Client: The target is NDP-hexose 4-ketoreductase from Planctomycetota: MYQQFTDRARKVMQMACAEAQSFNHEYIGTEHILLGLVAEGTGVAANILKNLDIDLGKIRREDEKIVQAGPDAVPMSKLPQTPRAKKVLEYAIEEARRLNHNYLGSEHLLLGLLREAEGVAAQVLINLGLRLKTVHAEVLNILGQSPPSPESESSTWDDEEEDPPPVELQHLPESAREIVAEFNCQIDVIKEEKEQAVAAQAFEKAAALRDLEYKLRKLRDEFISHWPHG

The starting minibinder is: SKSPIELLLISINDLYNQVDDYDSYDIQLKKLYSLIAIMIKFEKAVKESKEPEKNKKIYDKVMSKLKAKLAEVEELKRNQ

Predicted starting complex, target first:
Amino acid sequence: MYQQFTDRARKVMQMACAEAQSFNHEYIGTEHILLGLVAEGTGVAANILKNLDIDLGKIRREDEKIVQAGPDAVPMSKLPQTPRAKKVLEYAIEEARRLNHNYLGSEHLLLGLLREAEGVAAQVLINLGLRLKTVHAEVLNILGQSPPSPESESSTWDDEEEDPPPVELQHLPESAREIVAEFNCQIDVIKEEKEQAVAAQAFEKAAALRDLEYKLRKLRDEFISHWPHG
Amino acid sequence: SKSPIELLLISINDLYNQVDDYDSYDIQLKKLYSLIAIMIKFEKAVKESKEPEKNKKIYDKVMSKLKAKLAEVEELKRNQ
């Protein structure tokens, strides 16, 4: 089954080729794919980097410290990918499959770059303090707020907040408070398992656990709302 | 007109009907264990409700479905 590129991911790879040519390199390496992500600047990957306070200019400067230009201009219009760059694409396809996506986007390319830990791109990102675990969590955060979550009801807006017991529990009878406490216990267990799934790069599992967490929070809140306020 | 206990039992039954065969067995089990844990806390509330016989019938039906599905999925996982 072919993985289809988004227009942004295709543009990133086109920019990676242009970056390789600007260095007079006869190949597309992981460093060029990273520069292509930076140069594109508007995709999901760029938004992830911005949300993590990674300056896109810093990425370019760090990459340029490691990458040396070649001696002569390269006349070819298409460049072969290095073995490490090919592995980045293979990892990106795996990440897309794990997220049950039928496309290959810039977010998957970013995850692939980080999974190829021996590449120049991974070294640049690690030097800037970026961790695979953190990027995985942010990918799930952005994607879980879009299509797979129950949408059209932004009525419960507390997906990023901690989960304090509401003061309104005071009006509930003891048996109802015990039920709410069990909801909170199960939600906490699911949150921990979601974080473990992200750390293990099991993104399909993590997305399913986030959906379960959301549904349990919704049920809990609906249950509380059915009790009359005093 | 329905009590909060009856409404939540109906909602849990609806969530059970959404246990998706596309989920891995581990995810299906996690959903079922979470719902069963919550249902166990319901037993006291059902006994204390205004219509305990009615709510008990609903409770028993939902709990029976959850436990049967749990046993089914555990058997399927063991045979993987």

Consultant: Every structure and outcome discussed here is computed, not measured.

Client: The first trial mutates binder leucine 7 to arginine, in helix 1, where it rests against target His226.

Consultant: That is a large predicted loss, and the model cannot place the binder reliably. A long, charged side chain probably suits this aromatic patch poorly.

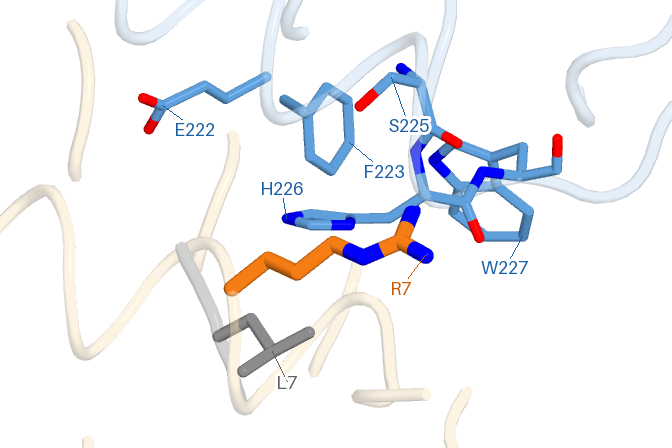
Leucine 7 to arginine near target Phe223, His226 and Trp227, with the old side chain gray, the new orange and target residues blue. The close-ups each come from a single predicted structure, whose polar contacts are dashed; the description keeps to bonds found in a majority of the models.

Client: What about lysine 44 to glycine, in helix 2? The lysine forms a salt bridge with target Glu178.

Consultant: The score hardly moves, so lysine stays. The bridge disappears, the binder shifts, and its Gln18 gains a hydrogen bond to target Lys215, perhaps compensating.

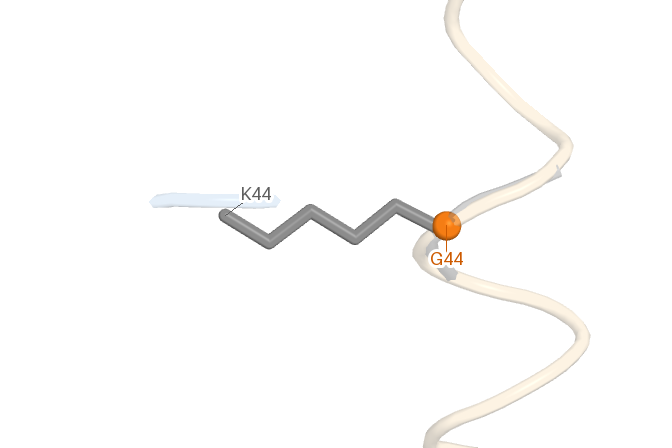
Lysine 44 to glycine, with no target residue close enough to draw.

Client: And lysine 30 to arginine, also in helix 2, where it pairs with target Glu193?

Consultant: The calculation favors it, making this the best design so far. Arg30 keeps the salt bridge, touches target Ile190 and hydrogen-bonds to target Gln123, while binder Gln18 bonds to target Lys215. Arginine's broad guanidinium group likely reaches more partners.

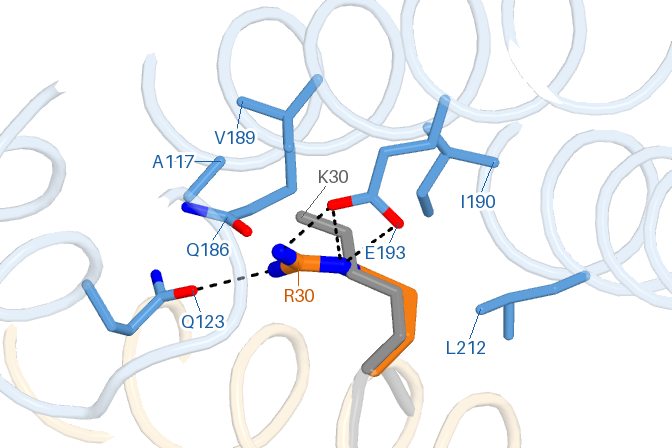
Lysine 30 to arginine among target Gln123, Ile190 and Glu193.

Client: With Arg30 kept, how does glutamate 74 to tryptophan fare? This helix 3 residue only grazes target Val120.

Consultant: It is far inferior by the score. The binder docks differently, with Trp74 against target Phe223, His226 and Trp227. The exposed ring may encourage a competing arrangement.

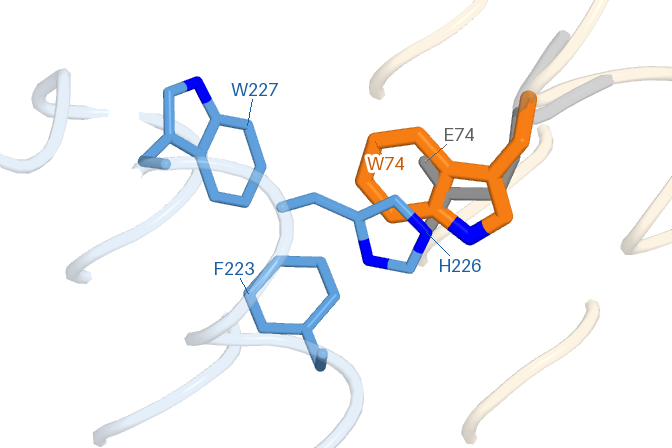
Glutamate 74 to tryptophan with target Phe223, His226 and Trp227.

Client: Next is glutamine 18 to isoleucine, at the helix 1 hydrogen bond to target Lys215.

Consultant: Predicted binding is much the same, and glutamine remains. Isoleucine leans on that lysine instead, and binder Ile5 reaches target Trp227. Added packing may offset the missing bond.

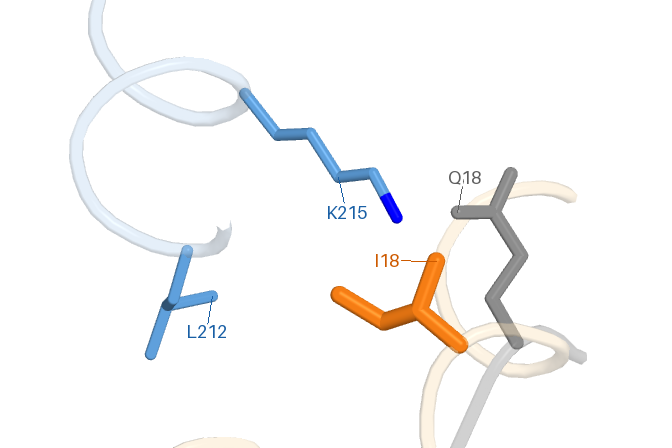
Glutamine 18 to isoleucine beside target Leu212 and Lys215.

Client: What of leucine 70 to glutamate, where helix 3 brushes target Ile66?

Consultant: It ties with the best design so far and is set aside. The binder shifts, and Glu70 finds no lasting partner, suggesting a peripheral position.

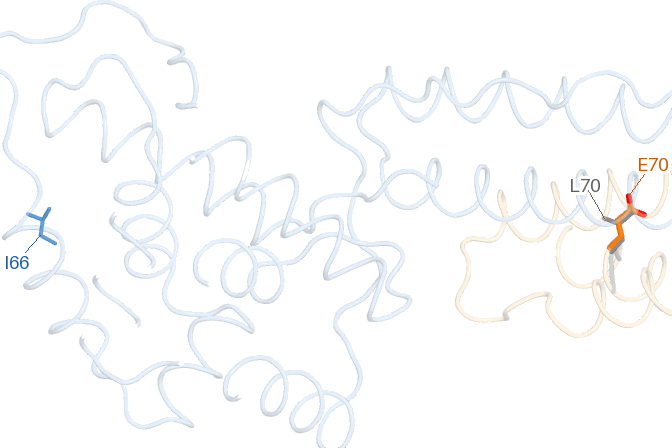
Leucine 70 to glutamate near target Ile66.

Client: Then comes arginine 30 to alanine. The arginine engages target Gln123, Ile190 and Glu193.

Consultant: This variant is less likely to bind, by the model. Alanine scarcely reaches the target, the pose moves, and binder Ser34 loses its hydrogen bond to target Gln186. The site apparently rewards length and positive charge.

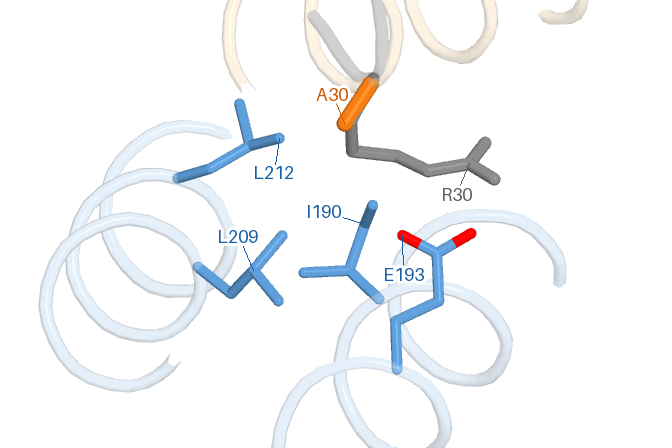
Arginine 30 to alanine near target Ile190, Glu193 and Leu212.

Client: How about glutamate 43 to valine, at a helix 2 salt bridge with target Lys65?

Consultant: It is strongly disfavored by the calculation, and no dependable pose emerges. Losing the charge pair could be responsible, as could valine's poor fit in helices.

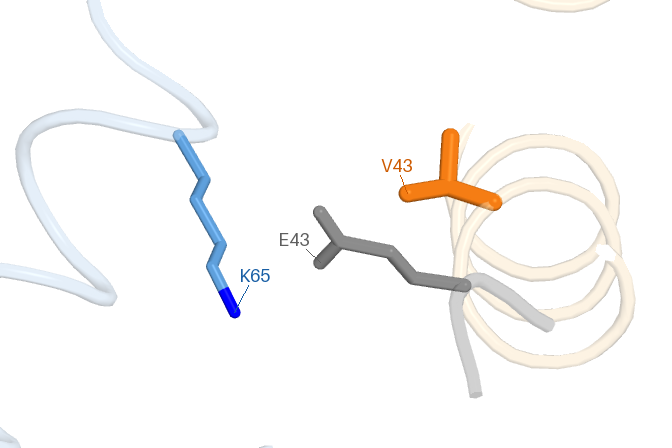
Glutamate 43 to valine beside target Lys65.

Client: And aspartate 26 to lysine? This helix 2 aspartate pairs with target Lys205 but sits near the like-charged target Glu118.

Consultant: The result is about level, so aspartate stays. Lys26 bridges to Glu118 and now has Lys205 as a like-charged neighbor, seemingly exchanging one attraction and repulsion for another.

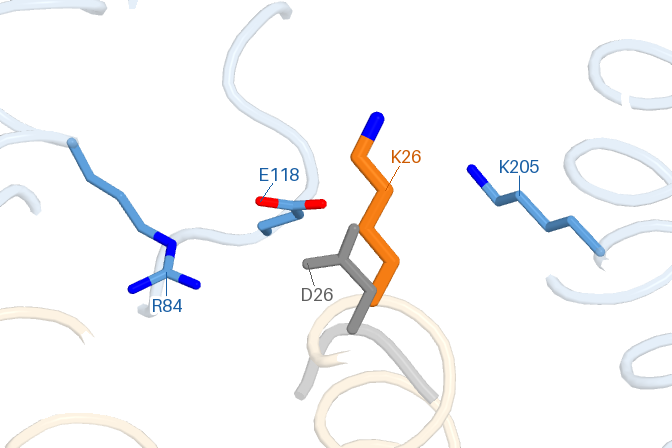
Aspartate 26 to lysine with target Glu118 and Lys205.

Client: One trial combines arginine 30 to lysine with lysine 67 to glutamate. Arg30 bridges to target Glu193, while Lys67, in helix 3, bonds to the backbone of target Lys65.

Consultant: Together they bring a large predicted loss, with no trustworthy placement. The starting design docks with Lys30, so Glu67 probably adds to the damage, perhaps because it cannot donate that hydrogen bond.

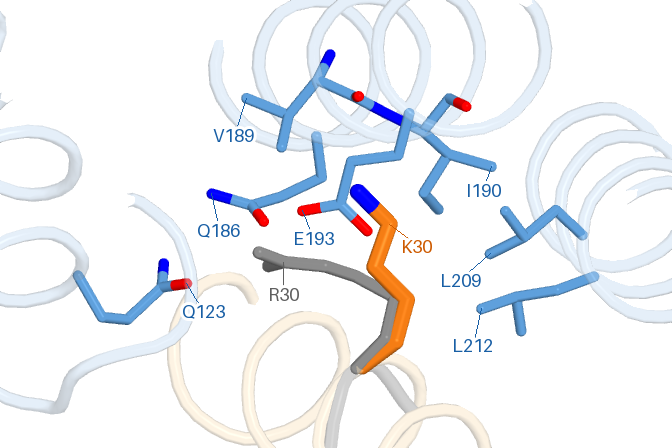
Arginine 30 to lysine near target Gln123, Ile190 and Glu193.

Client: What about arginine 30 to threonine, at that same salt bridge, plus isoleucine 38 to methionine, where helix 2 meets target Phe183?

Consultant: By the score, the pair is far inferior. The binder sits differently, with Thr30 against target Ile179 and Phe223, and Met38 lacking a stable contact. Two anchors may be lost, but their effects cannot be separated.

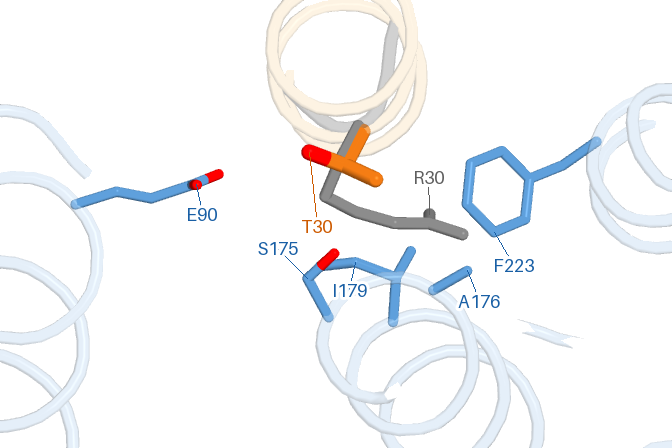
Arginine 30 to threonine with target Ile179 and Phe223.

Client: Next are phenylalanine 42 to alanine and alanine 68 to threonine. Phe42, in helix 2, lies against target Ile179; Ala68, in helix 3, skims target Gln68.

Consultant: This is a predicted gain, and both mutations join Arg30 in the best design so far. Each position keeps its contact, and binder Leu8 now also reaches target Ile179. Removing the bulky ring may let the helices settle closer, though neither mutation is tested alone.

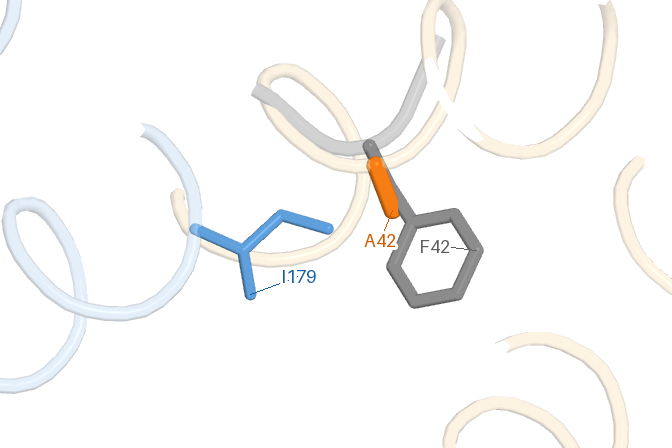
Phenylalanine 42 to alanine beside target Ile179.

Client: On that background, what does lysine 44 to glycine do? Here the lysine touches target Ser175 and pairs with target Glu178.

Consultant: The calculation has no real preference, so lysine is retained. Glycine holds neither contact, which suggests both are dispensable.

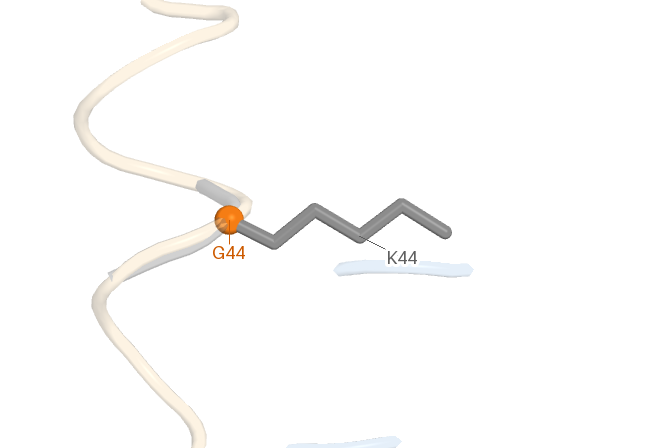
Lysine 44 to glycine, with no target residue within drawing range.

Client: And glutamate 48 to arginine with threonine 68 to valine? Glu48, in helix 2, hydrogen-bonds to target Ser175, and Thr68 just reaches target Gln68.

Consultant: There is no clear gain or loss, and neither is kept. Arg48 loses the bond, while Val68 stays in marginal contact. Both positions seem to contribute little directly.

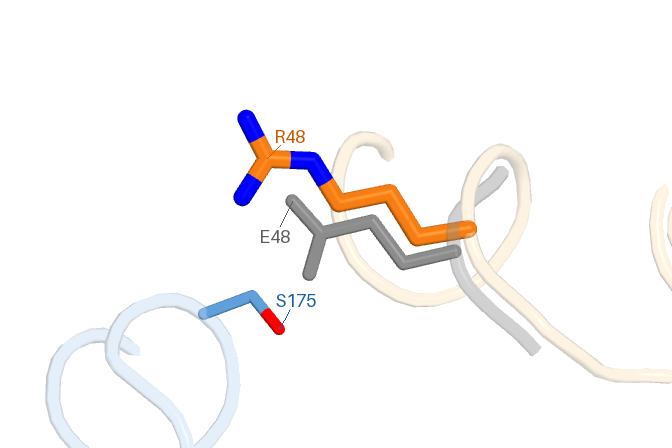
Glutamate 48 to arginine near target Ser175.

Client: How about leucine 7 to asparagine with aspartate 26 to asparagine? Leu7 touches target His226; Asp26 contacts target Glu118 and Lys205.

Consultant: They score about even with the best design so far, which stands. Asn7 still meets His226, so a small neutral residue appears tolerable there. Asn26 trades its salt bridge for hydrogen bonds to target Arg84 and Glu118.

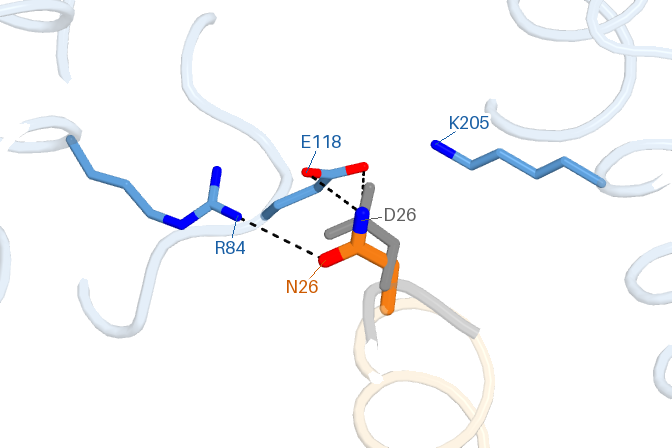
Aspartate 26 to asparagine among target Arg84, Glu118 and Lys205.

Client: Another trial pairs aspartate 26 to tyrosine with glutamate 48 to arginine, at their respective links to target Lys205 and Ser175.

Consultant: Binding is about as likely, by the model, and neither carries forward. Tyr26 lies against target Glu118, Lys205 and Leu209 and bonds to target Glu193, while Arg48 grazes target Glu174. The new contacts may merely replace those lost.

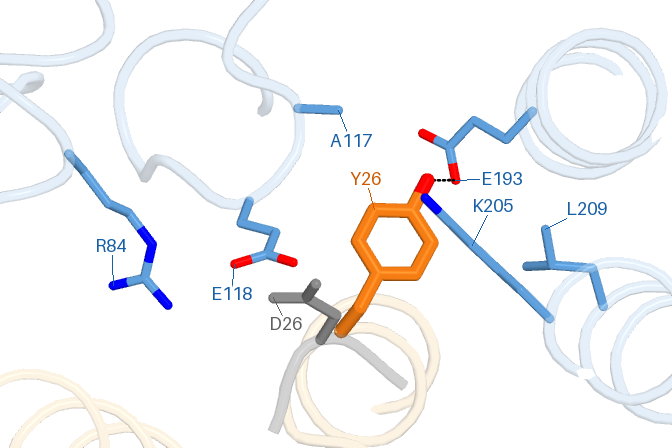
Aspartate 26 to tyrosine among target Glu118, Glu193, Lys205 and Leu209.

Client: What happens with leucine 15 to aspartate, where helix 1 rests on target Lys215?

Consultant: The score is essentially unchanged, so leucine stays. Asp15 touches target Leu219, which binder Leu8 and Ser11 release, and Ser11 bonds to target Glu222. That polar contact may balance the lost packing.

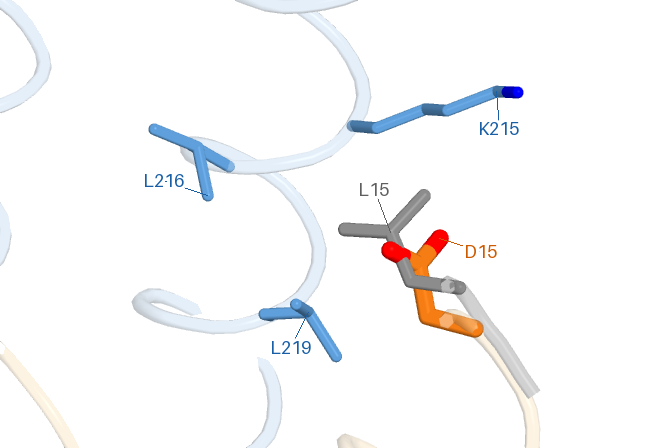
Leucine 15 to aspartate near target Lys215 and Leu219.

Client: And tyrosine 33 to asparagine? This helix 2 tyrosine covers target Glu118, Gly119, Val120 and Gln123, bonding to the Val120 backbone.

Consultant: It is neither favored nor disfavored, and tyrosine remains. The binder shifts, and Asn33 makes no persistent contact. The contacts do not explain why this costs so little.

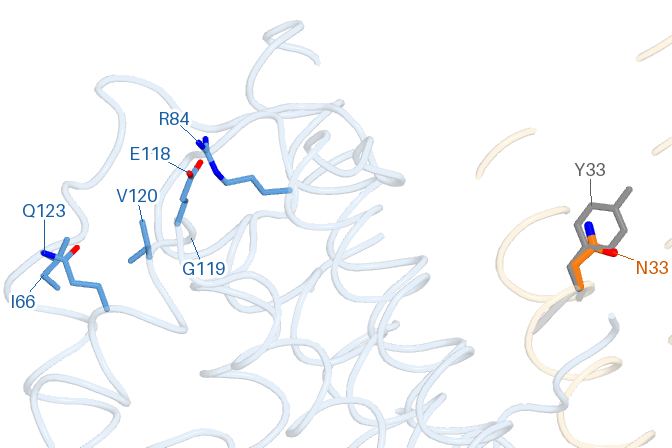
Tyrosine 33 to asparagine near target Glu118, Gly119, Val120 and Gln123.

Client: Which design ranks best overall?

Consultant: The one carrying lysine 30 to arginine, phenylalanine 42 to alanine and alanine 68 to threonine. It is far superior to the start by the score, with a confidently predicted interface: SKSPIELLLISINDLYNQVDDYDSYDIQLRKLYSLIAIMIKAEKAVKESKEPEKNKKIYDKVMSKLKTKLAEVEELKRNQ

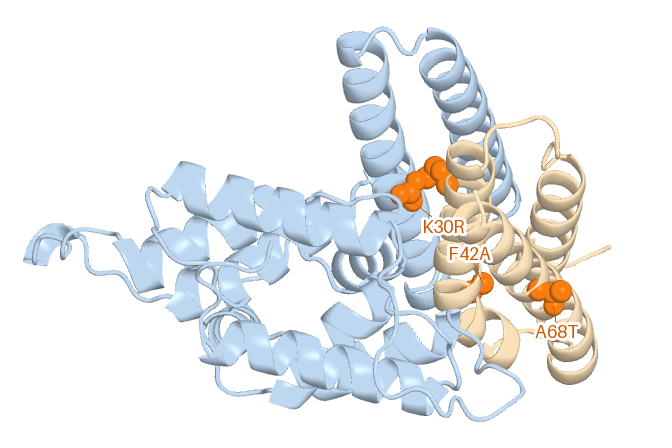
The final complex, target pale blue and binder pale orange, with side chains that differ from the start as orange spheres.

Client: So what does this target want from a binder?

Consultant: The predictions favor arginine at binder position 30, reaching target Gln123, Ile190 and Glu193, and they favor Ala42 and Thr68 together. Nonpolar binder residues Pro4, Leu7, Leu8 and Ile38 cover the target surface formed by Ile179, Phe183, Phe223, His226 and Trp227. Binder Glu43 and probably Lys67 are worth keeping near target Lys65.

Binder positions 15, 18, 26, 33, 44, 48 and 70 tolerate the replacements tried, without predicted gain. The calculation disfavors arginine at 7, valine at 43, tryptophan at 74 and shorter side chains at 30.